Side-chain replacements in a nanobody against TD and POZ domain-containing protein 1

The target is TD and POZ domain-containing protein 1 from Araneoidea, a group of spiders. Its sequence, which may cover just one domain, is: MLQFMYTADHRDLRWNSACQLYEAADKYEILSLKKICSSFLVSDLSVTNACELLDLFDMHQDADEKQVVQNFILKRDAEVFNSEEWKRFIETNTKLAADTMVLKYKK

The site is mostly helical. One stretch runs from Ser39 to Asp44 and continues into a loop at Leu45, and another runs from Val68 to Glu79.

The binder is a nanobody of 119 residues, with this starting sequence: EVQLQESGGGLVQAGGSLRLSCAASGRTSGTREMGWFRQAPGKEREFVAEIIWLSGTTYYADSVKGRFTISRDNAKNTVYLQMNSLKPEDTAVYYCAADRNFKIDPDYWGQGTQVTVSS

Folding the sequences together gives this model.
């Protein structure tokens, strides 16, 4: 797994594998593995994957990592809110998108 | 924790170039982004550029796009800011910053390096 993380040619495979492993670690309550996977996913955050990761952490009730992804989204709000990924996210995850946008005005 | 030291500032004529460096030392594991901010006299500190450490993805303020380039050297734990086509408006103290959680206000700051662009 770690060797995979360092090759650019396998970035999509690393991301998908980390998501699957995160979900498995959550299901089987392997907290150290869950943290390793979430840390990797957060370290690879981008405008194009932020919505997917926000949904993943919300679905698995990972409040701390969810907040980190929301920090990223609000920090990059001009790029994220104008992205095609965000437009689709509003349609598919309307409440989560709205809750995230409201954070911009709460500090 | 993480200690940041900037270098490469100085006086340059408009249209010239400078390269800033920021060496990170101490507990650098867990750092997710590093970048540059600047503060001109009497103004608030503003974002300039940043790089996400693992992915290498870069972000720039609109005022510097196309003129400034941020990069990193993994072996040296160092980030660089290549500043081309400098304008008097770029005159400021430039601060290196690092963060673990993508916070708007980074956790770690250098002491700053002065960049002065004369007309």
């Amino acid at each position: 797994m770690l060797q995979f993380m360092y090759t650019a040619d396998h970035r999509d495979l690393r991301w998908n594998s980390a998501c699957q492993l995160y979900e498995a670690a959550d299901k089987y309550e392997i907290l150290s593995l869950k943290k390793i996977c979430s840390s990797f996913l957060v370290s690879d955050l981008s405008v194009t994957n932020a919505c997917e990761l926000l949904d993943l952490f919300d679905m698995h009730q990972d409040a701390d990592e969810k907040q980190v992804v929301q920090n990223f989204i609000l920090k990059r709000d001009a790029e994220v809110f104008n992205s095609e990924e965000w437009k689709r996210f509003i349609e598919t995850n309307t409440k989560l998108a709205a809750d995230t946008m409201v954070l911009k005005y709460k500090k | 924790e993480v200690q940041l030291q900037e270098s490469g500032g100085g006086l340059v004529q408009a249209g010239g170039s400078l390269r800033l460096s920021c060496a990170a030392s101490g507990r650098t594991s867990g750092t997710r982004e590093m970048g540059w901010f600047r503060q001109a006299p009497g103004k608030e500190r503003e974002f300039v550029a940043e790089i996400i450490w693992l992915s290498g993805t870069t972000y720039y303020a609109d005022s510097v796009k196309g003129r400034f380039t941020i990069s990193r050297d993994n072996a040296k734990n160092t980030v660089y800011l290549q500043m081309n086509s400098l304008k008097p408006e770029d005159t400021a103290v430039y601060y290196c910053a690092a963060d673990r959680n993508f916070k708007i206000d980074p956790d770690y700051w250098g002491q700053g390096t002065q960049v002065t662009v004369s007309s």

Residues are numbered sequentially along each chain, not by an antibody scheme. All structures and binding effects described here are computed, and none is measured.

All three binding loops of the starting nanobody reach the target. In CDR1, Arg32 rests against target Val42 and Glu33 forms a salt bridge with target Lys75. In CDR2, Glu50 pairs with target Lys75 and Arg76, Leu54 touches target Ser43, and Tyr59 lies against target Arg76 and Glu79. In CDR3, Asn101 meets target Val68 and Asn71, Phe102 sits among target Val42, Leu45, Val68 and Phe72, and Lys103 and Ile104 contact target Lys75. Each candidate makes one replacement in the best design so far, called the reference, and is compared with it.

The first candidate changes binder Glu33 to Leu, and predicted affinity stays about level. The salt bridge with target Lys75 gives way to a glancing contact. That bridge seems dispensable, perhaps because binder Glu50 also pairs with the lysine. The reference keeps Glu33.

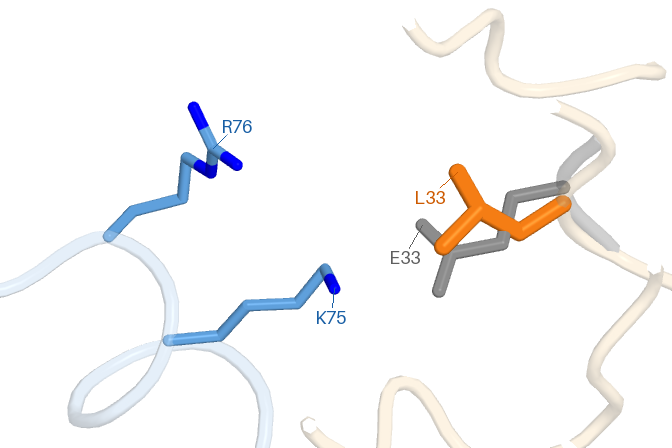
Glu33 to Leu near target Lys75 and Arg76, with the old side chain gray, the new one orange and target residues blue. In every panel, a dashed line is a polar contact in that particular model; only those that persist from model to model count as bonds in the text.

Changing binder Arg32 to Lys makes predicted affinity fall. Arginine lies against target Val42, whereas lysine cannot be placed reliably. Both are positive, so the position probably depends on more than charge, such as the reach or flat shape of arginine's guanidinium group. Arg32 stays.

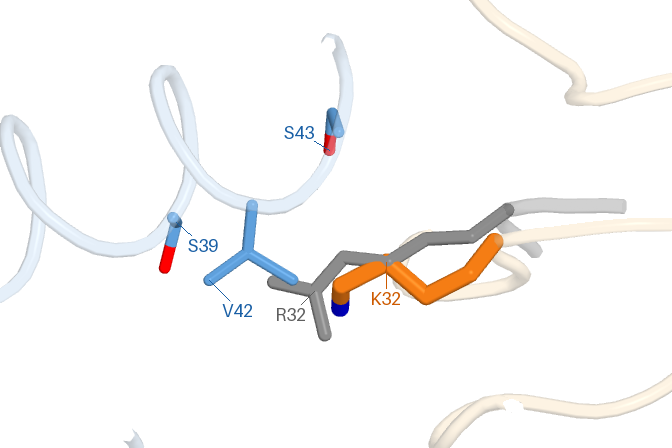
Arg32 to Lys beside target Ser39, Val42 and Ser43.

In CDR3, Ile104 to Glu is predicted to be tolerated, with no real gain. Either side chain lies against target Lys75, and the glutamate forms no salt bridge with it. Placing opposite charges close together does not guarantee a useful pair, and the reference is unchanged.

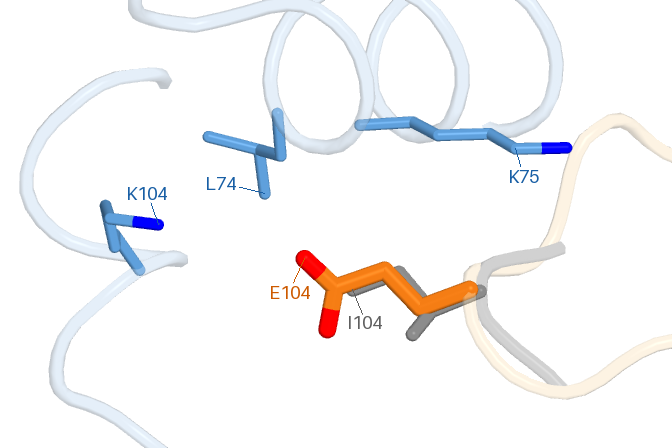
Ile104 to Glu with target Leu74, Lys75 and Lys104.

With Tyr59 to Trp in CDR2, the nanobody is predicted to bind more tightly. Tyrosine touches target Arg76 and Glu79, while tryptophan in this model rests on Arg76 alone. Elsewhere, binder Phe102 gains contact with target Asn71. The broader indole ring may give the arginine a better surface to lie against. This candidate becomes the reference.

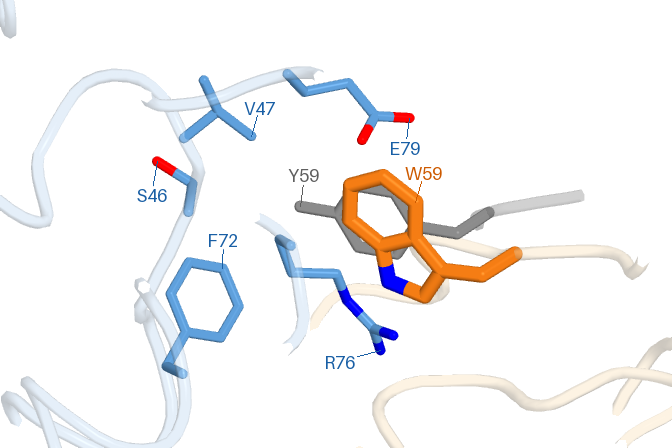
Tyr59 to Trp among target residues including Phe72, Arg76 and Glu79.

At the same position, Trp59 to Glu is predicted to destabilize the complex greatly. The ring that covered target Arg76 is gone, and glutamate has no well-defined placement. An acid might seem a natural partner for arginine, but it offers much less surface and may be repelled by target Glu79. Trp59 is retained.

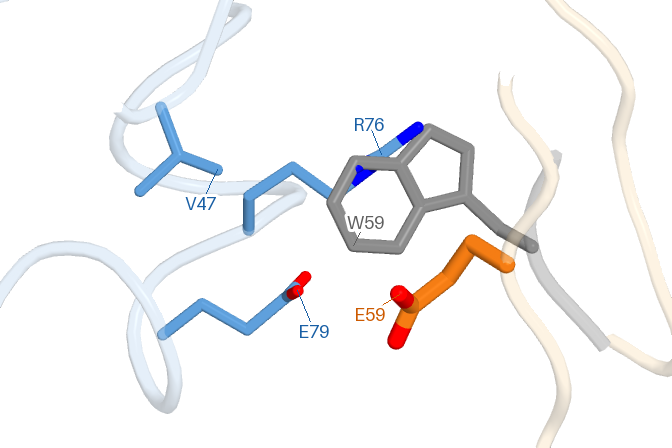
Trp59 to Glu near target Val47, Arg76 and Glu79.

The next candidate takes binder Phe102 to Trp, and predicted affinity falls sharply. Phenylalanine fits among target Val42, Leu45, Val68, Asn71 and Phe72, but the model finds no dependable position for tryptophan. The double ring is plausibly too bulky for this largely hydrophobic pocket, and it is not kept.

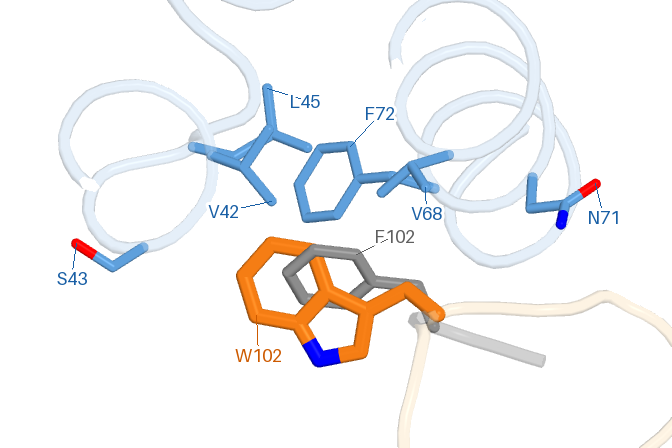
Phe102 to Trp with target Val42, Ser43, Leu45, Val68, Asn71 and Phe72.

Binder Phe102 to Ala is predicted to be severely damaging. The alanine variant has no reliable placement, and a methyl group could hardly span the target residues that the ring touches. The likely cost is an unfilled pocket, and the reference stands.

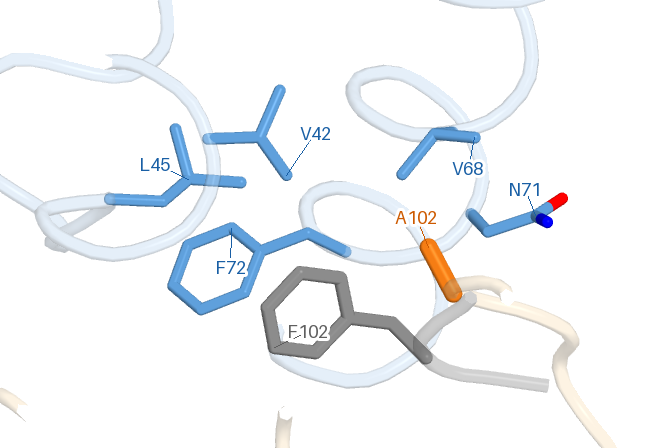
Phe102 to Ala, laid onto the reference pose, with target Val42, Leu45, Val68, Asn71 and Phe72.

Back in CDR2, Trp59 to Asp gives a nanobody predicted to bind far more weakly. The tryptophan's contact with target Arg76 is exchanged for an uncertain placement. Together with the glutamate result, this suggests that a small acid cannot substitute for an aromatic face here. Trp59 remains.

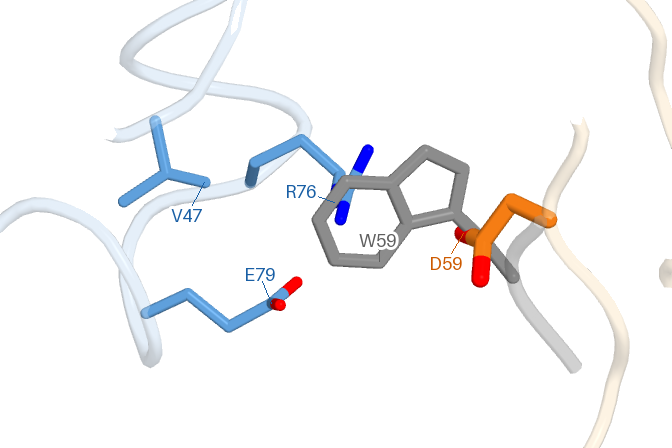
Trp59 to Asp near target Val47, Arg76 and Glu79.

Changing binder Phe102 to Glu lowers predicted affinity steeply. The ring's hydrophobic contacts have no clear counterpart, since the model cannot settle the glutamate. Burying a carboxylate among valine, leucine and phenylalanine would strip it of water without supplying a countercharge, which probably adds to the loss. The candidate is set aside.

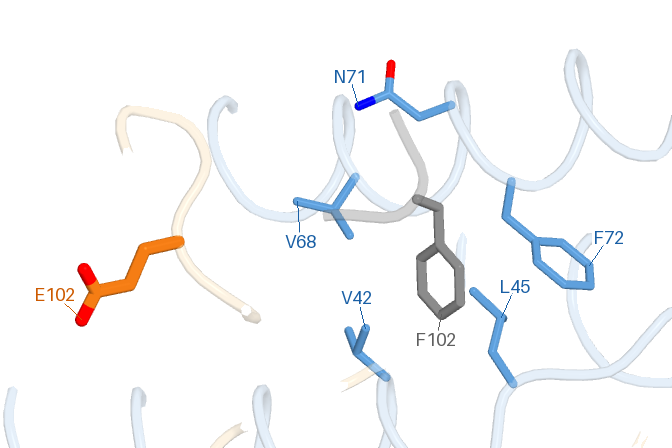
Phe102 to Glu, laid onto the reference pose, with target Val42, Leu45, Val68, Asn71 and Phe72.

Binder Phe102 to Tyr is predicted to stabilize the complex greatly. Tyrosine preserves the contacts with target Val42, Leu45, Val68, Asn71 and Phe72 and adds a hydrogen bond to the backbone of Val42. Binder Arg32 also gains hydrogen bonds, to the backbone and side chain of target Ser39 and to target Ser43.

Unlike tryptophan, alanine or glutamate, tyrosine keeps the shape of the original ring while adding a hydroxyl. The gain probably reflects that preserved fit plus the new hydrogen bonds, although the share due to Arg32 cannot be separated. The reference now carries Trp59 and Tyr102.

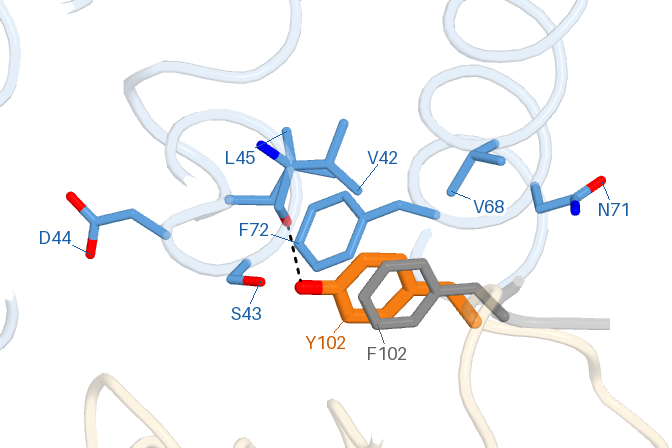
Phe102 to Tyr among target residues including Val42, Leu45, Val68, Asn71 and Phe72.

With binder Ile104 to Gly, predicted affinity drops a long way. Isoleucine leans on target Lys75, while glycine makes no lasting contact with the target. Since glutamate was tolerated in the starting design, the position may simply need enough side chain to meet the lysine. Glycine could also make CDR3 too flexible. Ile104 is kept.

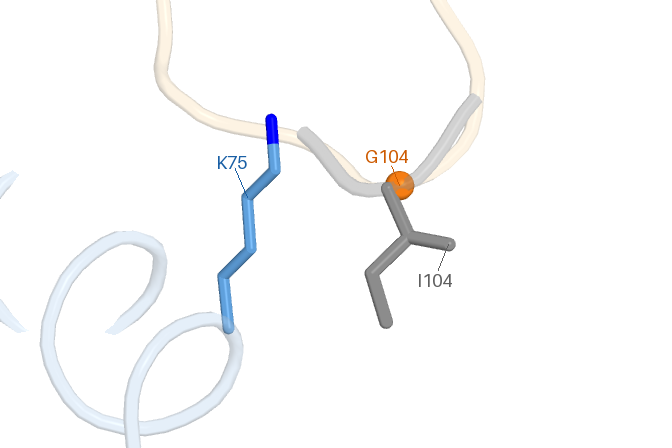
Ile104 to Gly beside target Lys75.

In CDR2, Ile52 to Leu is predicted to be advantageous. Isoleucine only grazes target Ser43, Leu45 and Phe72, and leucine only grazes the last two, so the contacts do not explain the gain. Leu52 joins Trp59 and Tyr102 in the reference.

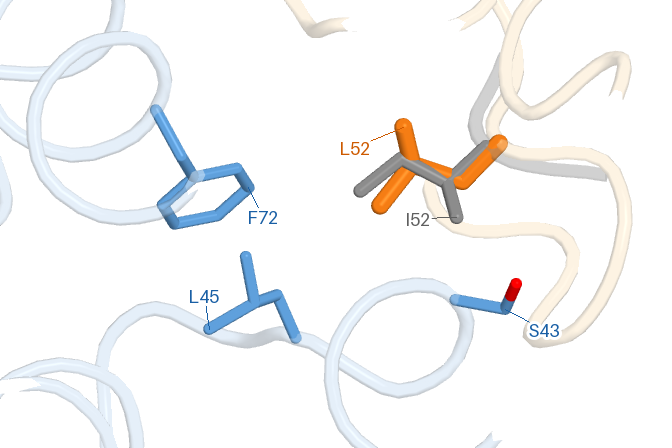
Ile52 to Leu with target Ser43, Leu45 and Phe72.

The candidate with binder Arg32 to Phe is predicted to bind much more weakly. In the reference, arginine hydrogen-bonds to target Ser39 and Ser43 and lies against Val42 and Ser43. Phenylalanine holds no consistent contact, and its lack of side-chain hydrogen-bond donors is a likely reason. Arg32 stays.

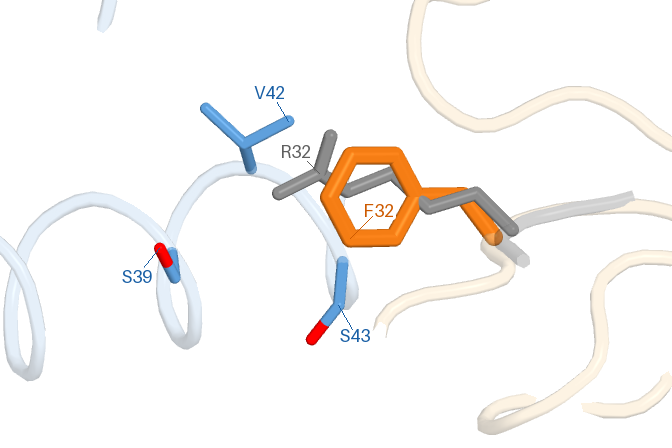
Arg32 to Phe beside target Ser39, Val42 and Ser43.

Shortening binder Glu33 to Asp leaves predicted affinity essentially unchanged. The salt bridge to target Lys75 survives, and binder Tyr102 gains a hydrogen bond to the backbone of target Ser43. An extra bond in a model therefore need not bring a net benefit. The reference keeps Glu33.

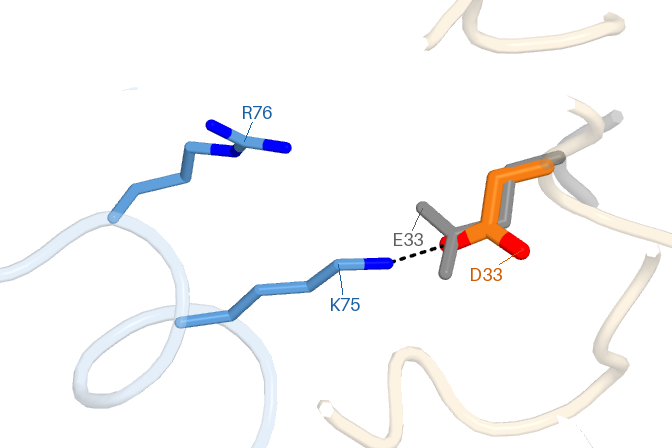
Glu33 to Asp near target Lys75 and Arg76.

Predicted affinity falls with binder Trp59 to Phe. In the current reference, tryptophan lies against target Arg76 and Glu79 and hydrogen-bonds to Glu79, whereas phenylalanine keeps only the Arg76 contact. The loss is milder than those seen earlier with the acids, suggesting that an aromatic ring does part of the job and that indole's size and NH group add more. Trp59 is retained.

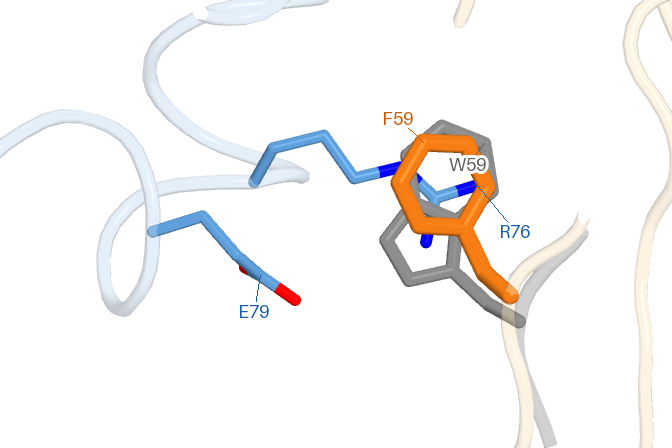
Trp59 to Phe with target Arg76 and Glu79.

Binder Arg32 to Ser is predicted to destabilize the complex severely. The arginine's network with target Ser39, Val42 and Ser43 is removed, and serine's position is uncertain. Serine can form hydrogen bonds but is probably too short to reach these partners. The reference is unchanged.

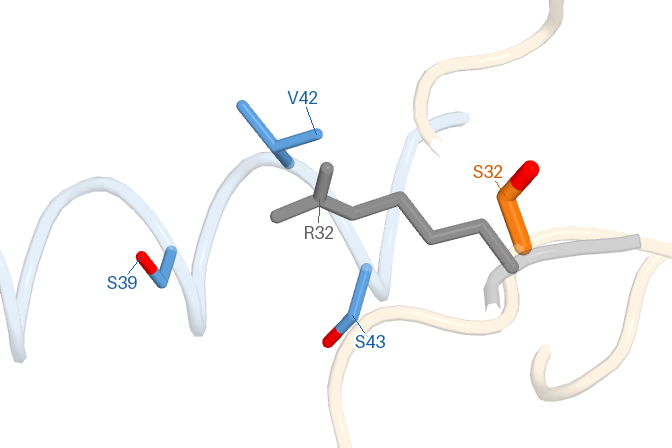
Arg32 to Ser beside target Ser39, Val42 and Ser43.

The best design overall combines Ile52 to Leu, Tyr59 to Trp and Phe102 to Tyr. It is predicted to bind far more tightly than the starting nanobody, and its interface is modelled with confidence. Its sequence is: EVQLQESGGGLVQAGGSLRLSCAASGRTSGTREMGWFRQAPGKEREFVAEILWLSGTTWYADSVKGRFTISRDNAKNTVYLQMNSLKPEDTAVYYCAADRNYKIDPDYWGQGTQVTVSS

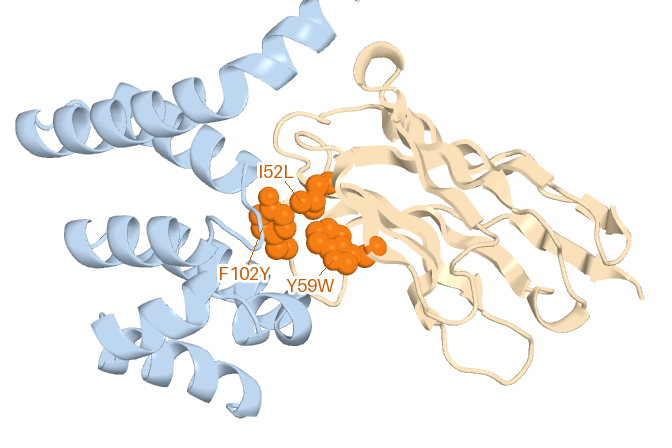
The final complex, with the target pale blue, the binder pale orange and the side chains of binder Leu52, Trp59 and Tyr102 as orange spheres.

Against this target, the predictions favor a binder anchored at positions 102, 32 and 59. Position 102 does best with tyrosine, which fills the hydrophobic pocket and bonds to the backbone of target Val42. Position 32 favors arginine, whose long side chain carries hydrogen-bond donors to target Ser39 and Ser43. Position 59 favors a large aromatic residue, with tryptophan the best of those tried against target Arg76 and Glu79.

Around these anchors, the predictions prefer leucine to isoleucine at binder position 52 and favor a side chain at 104 that reaches target Lys75. Position 33 accepts glutamate, aspartate or leucine. Binder Glu50, Leu54, Asn101 and Lys103 also make contacts, but their importance is untested. The predictions argue against a bulkier, tiny or acidic residue at 102, acids or phenylalanine at 59, lysine, phenylalanine or serine at 32, and glycine at 104.